# Side-chain swaps in a minibinder against a bacterial Hsp20 protein

The target is a bacterial protein of the Hsp20/alpha crystallin family.

Target sequence: MARDAFRFLPLFLPGAQTARQPEWQPSVDVYRSRNGWLVKFDLAGVHPKDVEWSVAGNALTVRGARRDSLMEEGCRHYHMEITYSRFERRVEVPGDLSSARITTEYRDGMLLVRIEEAGT

Starting binder: MKVIEKKVYKETVGGIDYIVLRIILDDGSTIRFYEREDDDKSDEEIIEELLKYAKEFLKRRNQ

Predicted complex (target, then binder):
């Protein structure tokens, strides 16, 4: 006798547990400029005071948090797609960034990091 | 566009000590110019360098 155990069990993720939302990873564009690099991060909804950057060797890292700052009272969640979490994005470029001149610009949810190489 | 606010302060970023010039423009932009602290330069000298650089930067931006 062949024992066929057909199970019509629904495939459930462990949804009874609180599922973790994936951490948001900001999108990035990297441009090669005449004097170095221009790195643009899409940080829509992030307050500029909640953004930090650092450089180490050939890497630029941007980190922070995107918070839900909705001020309207009496709202209930209905459909939520935006990730409100801490974030960290690391970008590598050729060269050593430790002596570069850094200028940042934040506008309209975009962070622009200008990296100017010395003596190019 | 016009400078609404200009502030100089110190900040440590990734273990590196900076003097920072922050400028807020009337178009909603916030711009930060970073220069390392240097034992061989006074803070005043570094601030003067930042102000010169920012002035040239903003001049080119406004063209």

Every structure and binding outcome here is a computed prediction, with no measurement behind it.

## Binder strand 3 and its flanks

Round 1. Per the model, D27R+S29N probably impairs recognition of the target severely. In the starting binder, loop residue D27 forms a salt bridge with target R107, and S29 on strand 3 rests against the same arginine. The variant cannot be placed reliably. Arginine at 27 may repel R107, though its effect cannot be separated from that of S29N. The starting binder remains the working design.

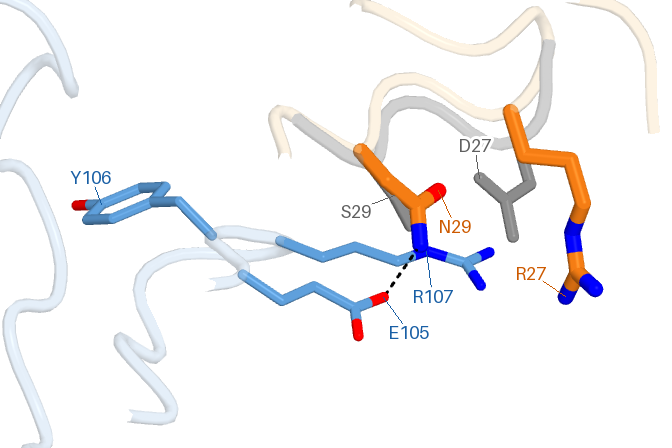
D27R+S29N near target E105, Y106 and R107, with old side chains gray, new ones orange and target residues blue. Only one of the repeated predictions is pictured each time, with dashes for its possible hydrogen bonds; some don't hold up in repeat predictions, and the text doesn't count them.

Round 2. For this binder, Y18F+T30F+R36Y is predicted to hinder binding greatly. In the working design, Y18 on strand 2 touches target W53, T30 pairs through its backbone with target Y106, and R36 hydrogen-bonds to the backbone of target S98. No dependable complex emerges. The new rings at 30 and 36 may fit poorly, but the cause is unresolved, and the swaps are dropped.

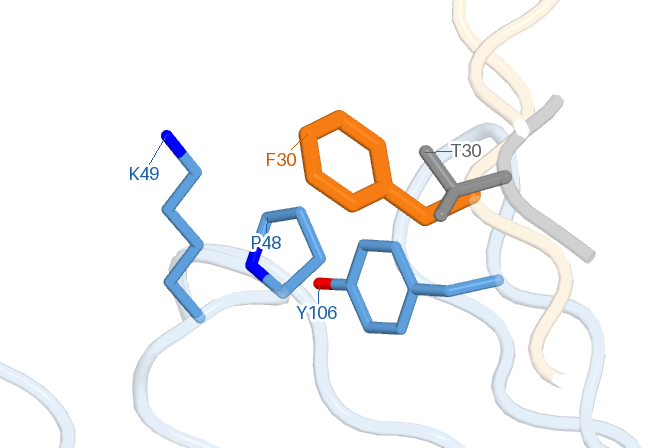
T30F beside target P48, K49 and Y106.

Round 3. Change: R32I+R61Q. Predicted verdict: strongly destabilizing for binding. Binder R32 pairs with the backbone of target T104, while R61 on the helix forms a salt bridge with target E105, close to the like charge of target R107. The variant's position is uncertain. Glutamine cannot supply that bridge, which offers a plausible explanation. Neither swap is kept.

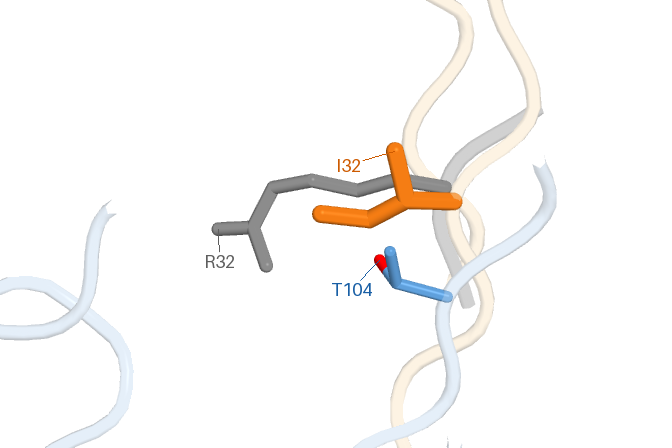
R32I near target T104, with the variant overlaid on the working design's pose.

Round 4. Owing to Y18P+F57Y, the modelled complex weakens. Binder Y57 keeps the phenylalanine's contact with target R114, adds target T103 and hydrogen-bonds to target E105. Binder Y34 and R36 gain contacts too. However, position 18 loses target W53, and binder V13 loses target S54. Proline lacks a backbone NH and suits strands poorly, so its cost may outweigh the gains. The pair is dropped.

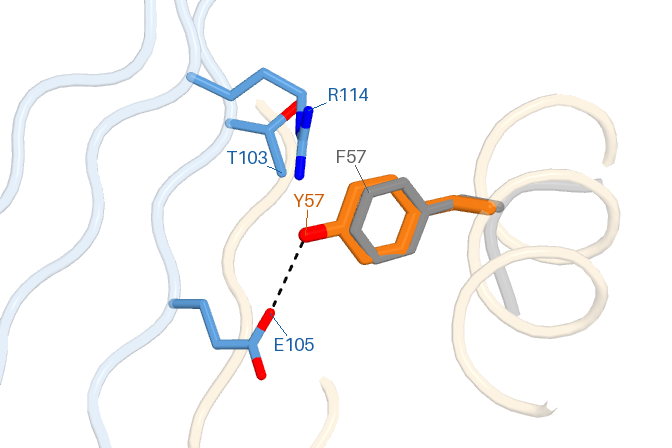
F57Y among target T103, E105 and R114.

Round 5. Per the model, V13M+I31H+R36T probably impairs recognition badly. Beforehand, binder V13 on strand 1 lies against target W53 and S54, binder I31 meets target E105, and binder R36 reaches target S98. Threonine may be too short for that reach, but without a trustworthy bound structure no single swap can be blamed. The working design stands.

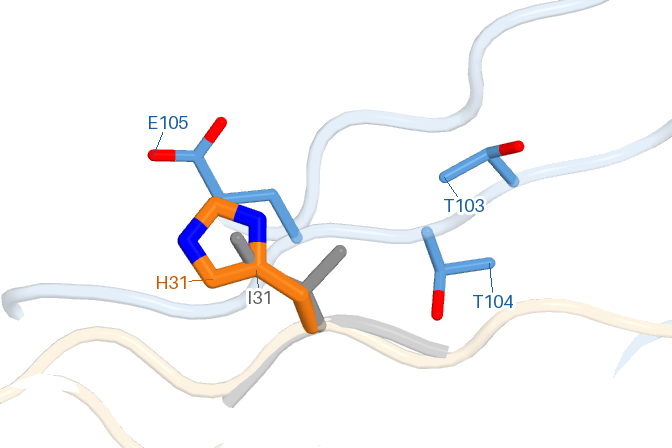
I31H alongside target T103, T104 and E105.

## Around the aromatic pair on strand 3

Round 6. For this binder, F33V+Y34V is expected to hinder binding severely. Binder F33 covers target T103. Its neighbour Y34 lies against target W53 and I102, hydrogen-bonds to the former and pairs backbones with the latter. The model finds no convincing arrangement for the variant. Valine suits strands but may be too small to replace these rings, and both aromatics stay.

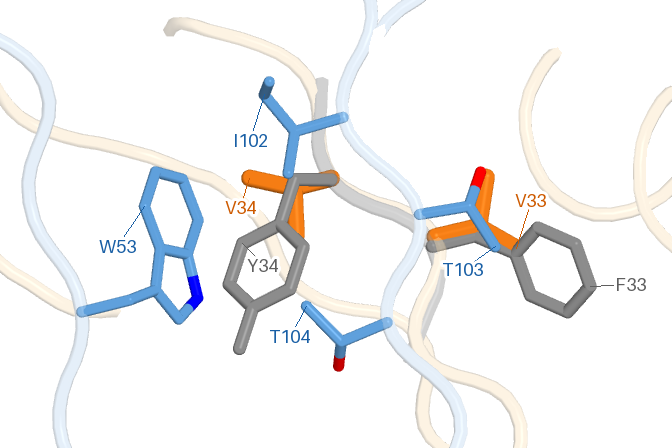
F33V+Y34V overlaid on the working design's pose, with target W53, I102, T103 and T104.

Round 7. Change: Y34F. Computed verdict: destabilizing for binding. The binder's ring still meets target W53 and I102, and the backbone pairing survives, but the hydrogen bond to W53 disappears. Since only the hydroxyl is removed, that polar tip appears to contribute something beyond the ring's packing. Y34 is retained.

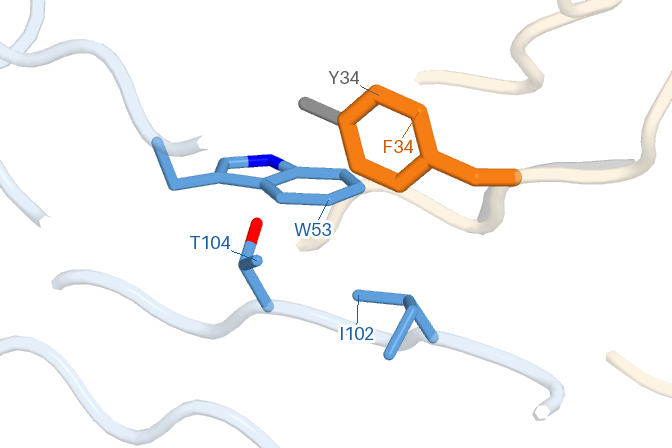
Y34F with target W53, I102 and T104.

Round 8. Owing to Y34A+F57W, the predicted complex weakens sharply. No reliable binding mode remains. Alanine removes the ring that sits against target W53 and I102, while tryptophan enlarges the helix residue facing target R114. Round 7 makes the loss of tyrosine a likely contributor, although tryptophan may add its own cost. Both swaps are discarded.

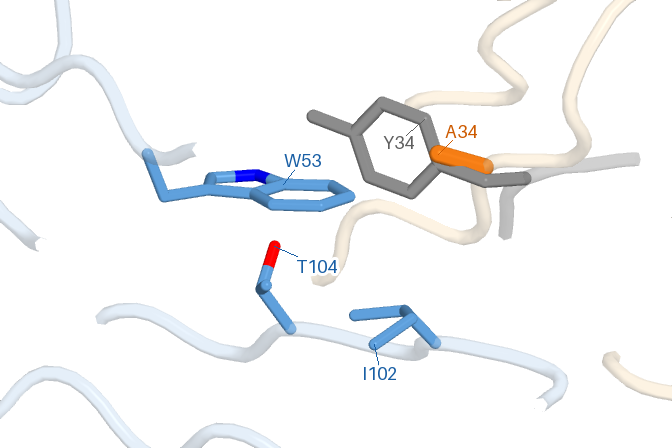
Y34A facing target W53, I102 and T104.

Round 9. Per the model, R32M+F33M probably leaves recognition of the target intact. Binder M32 preserves the backbone pairing with target T104, and M33 still covers target T103, suggesting that a flexible nonpolar chain can replace this ring. Binder E35 gains packing with target R101, and binder R36 gains a hydrogen bond to target S98. Binder Y34 loses its hydrogen bond to target W53, so that bond alone may not explain round 7. The working design is unchanged.

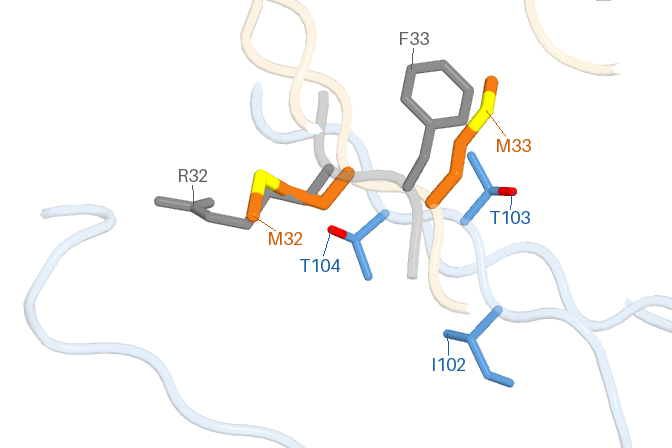
R32M+F33M along target I102, T103 and T104.

Round 10. For this binder, F33Y+E35D is predicted to hinder binding greatly. The original residues lie against target T103 and form a salt bridge with target R101, respectively, and the variant has no well-defined placement. Aspartate keeps the charge but may fall short of R101, while tyrosine adds a hydroxyl that may be hard to accommodate. Neither is adopted.

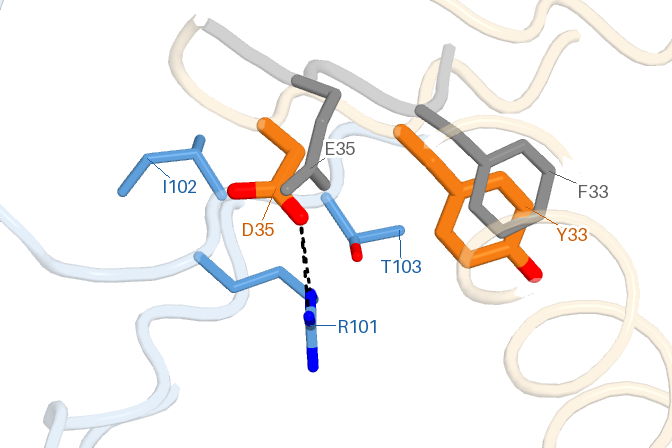
F33Y+E35D near target R101, I102 and T103.

Round 11. Change: G28S+Y34L+R61W. Predicted verdict: strongly destabilizing for binding. Binder G28 only grazes target Y106 and R107, whereas binder Y34 engages target W53 and I102, and binder R61 bridges to target E105. The new contacts cannot be read with confidence. Losing the tyrosine and the positive charge could both matter, and the set is dropped.

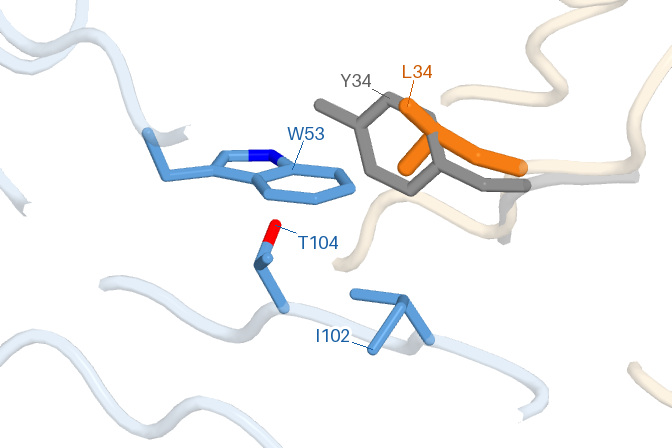
Y34L superimposed on the working design's pose, beside target W53, I102 and T104.

## The start of strand 3 and the helix

Round 12. Owing to T30I, the modelled complex strengthens. The binder keeps its backbone hydrogen bonding with target Y106, and the new side chain reaches P48 in a target loop. Isoleucine shares threonine's strand-friendly branching but offers more nonpolar surface, which probably suits the proline ring. T30I enters the working design.

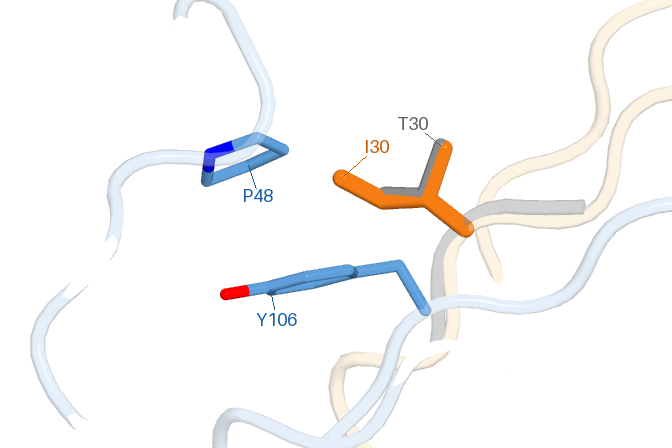
T30I with target P48 and Y106.

Round 13. Per the model, I31Q+R32Q+R61A probably impairs recognition severely. Binder Q31 stays against target E105 and adds a hydrogen bond to it, and binder Q32 preserves the pairing with target T104. However, A61 loses the salt bridge to E105, and binder D27 loses its packing against target R107. A neutral hydrogen bond may be poor compensation for a charge pair. The swaps are not kept.

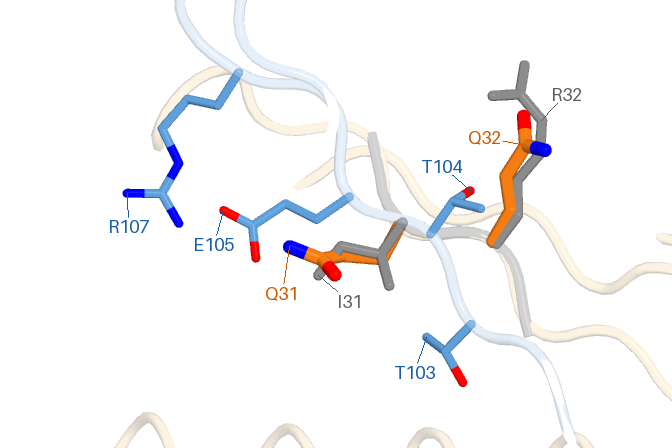
I31Q+R32Q beside target T103, T104, E105 and R107.

Round 14. For this binder, I31V+L50V+Y53M is computed to be roughly binding-neutral. Binder V31 still touches target E105, and position 50 has no lasting target contact in either form. Binder M53 keeps the packing against target R101 but gives up the hydrogen bond to target E116. Meanwhile, binder E49 gains a salt bridge with target R101, and binder F57 loses target R114. These shifts may cancel, and the working design stands.

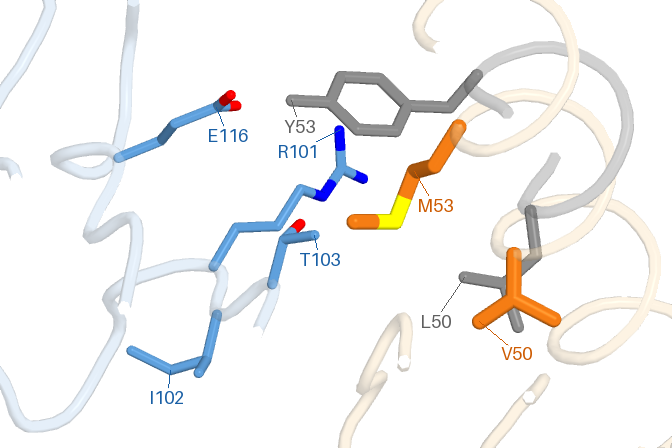
L50V+Y53M with target R101, I102, T103 and E116.

Round 15. Change: D27E+R32N. Predicted verdict: stabilizing for binding. Binder E27 retains the salt bridge and packing with target R107, now with a longer side chain. Binder N32 adds a hydrogen bond to target T104 on top of the backbone pairing, and binder S29 now touches and hydrogen-bonds to target E105. A better polar fit seems likely, though neither swap is tested alone. Both join the working design.

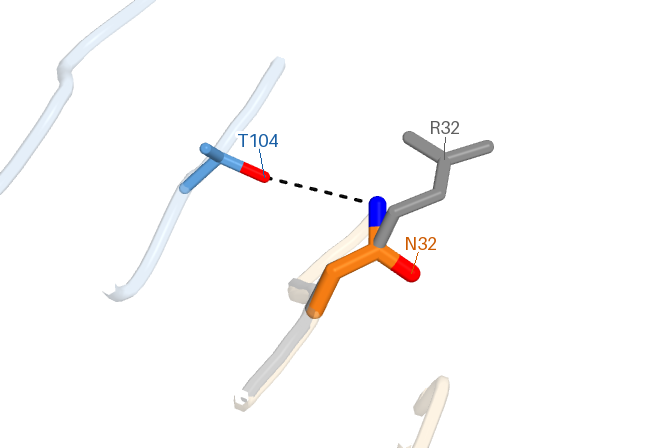
R32N next to target T104.

## Strand 1 and the periphery

Round 16. Owing to V13I+D39K+K52R, the predicted complex strengthens. Binder I13 meets target W53 and S54 just as valine does. Binder positions 39, in a loop, and 52, on the helix, make no persistent target contact before or after. Fuller packing or altered charge might help, but the contacts do not explain the gain. All three swaps are carried forward.

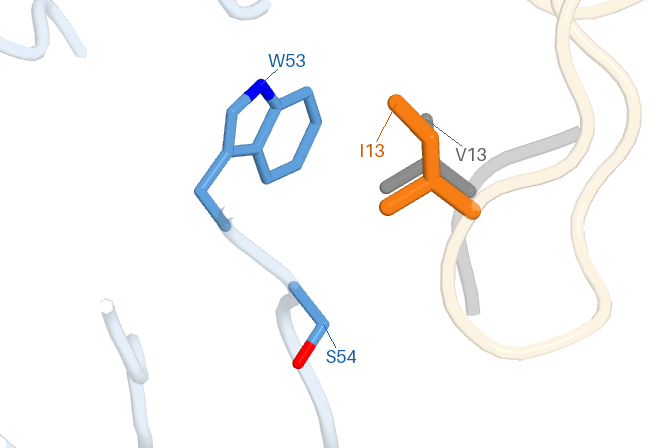
V13I against target W53 and S54.

## The patch around target E105

Round 17. Per the model, I31V probably leaves recognition intact. The smaller side chain still rests on target E105, so isoleucine's extra carbon seems dispensable. Binder I16 picks up contact with target S98, and binder Y53 switches its hydrogen bond from target E116 to R101. The working design keeps I31.

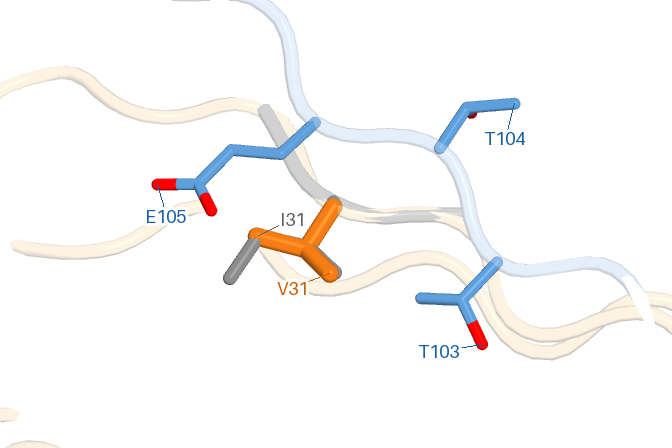
I31V near target T103, T104 and E105.

Round 18. For this binder, I31V+R61N is expected to hinder binding greatly. Binder V31 and Y53 behave as in round 17, but N61 loses the salt bridge to target E105, and binder R60 comes near the like charge of target R114. Because I31V alone is about neutral, the comparison points to R61N, probably because a short, uncharged amide cannot replace the bridge. The pair is discarded.

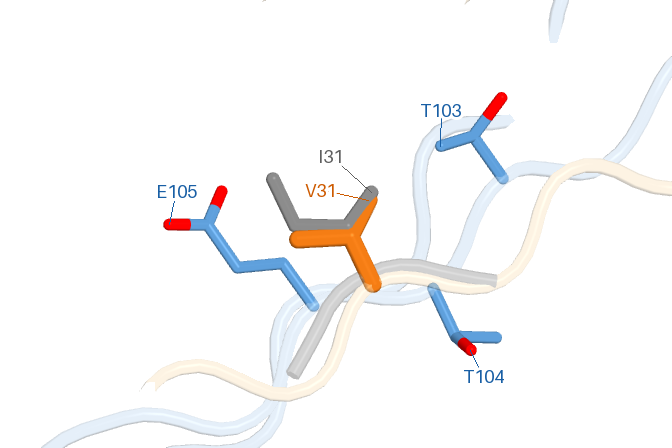
I31V in the I31V+R61N variant, with target T103, T104 and E105.

## The whole interface

The best design overall is the working design from round 16, carrying V13I+D27E+T30I+R32N+D39K+K52R. It is predicted to bind far better than the start, with a confidently modelled interface.

Final binder: MKVIEKKVYKETIGGIDYIVLRIILDEGSIINFYEREDKDKSDEEIIEELLRYAKEFLKRRNQ

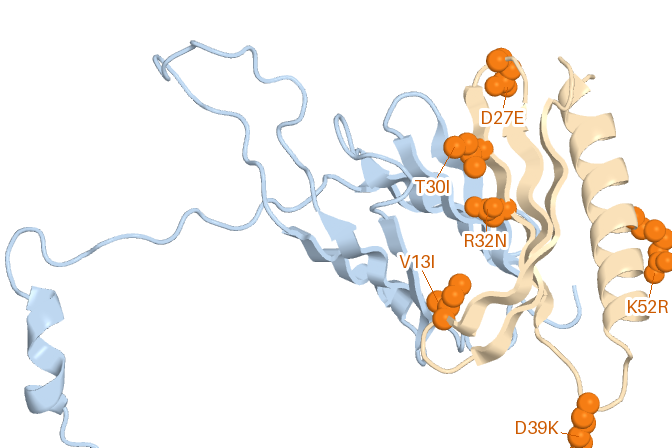
The final complex, with the target pale blue, the binder pale orange and side chains that differ from the start as orange spheres.

The predictions favor a binder strand whose backbone, at positions 30, 32 and 34, pairs with target Y106, T104 and I102. Tyrosine is preferred at 34, offering both a ring and a hydroxyl to target W53, and isoleucine at 30 adds nonpolar contact with target P48. Binder position 31 accepts isoleucine or valine, and 33 accepts phenylalanine or, alongside R32M, methionine. Asparagine at 32 is favored together with E27, although its extra hydrogen bond is absent from the final model. Binder I13 and Y18 complete the packing around target W53.

Around this strand, the predictions favor complementary charges: an acid at binder 27 for target R107, glutamate at 35 for target R101, and arginine at 61 for target E105. Binder R36 reaches the backbone of target S98, while the helix lays Y53 against target R101 and E116, and F57 against target R114.

The clearest things to avoid are replacing binder Y34 and removing the charge at 61, since every variant that does either is predicted to bind worse. Charge reversal at 27, proline at 18, a shorter acid at 35 and replacement of R36 also look risky, though each appears only in combination with other swaps.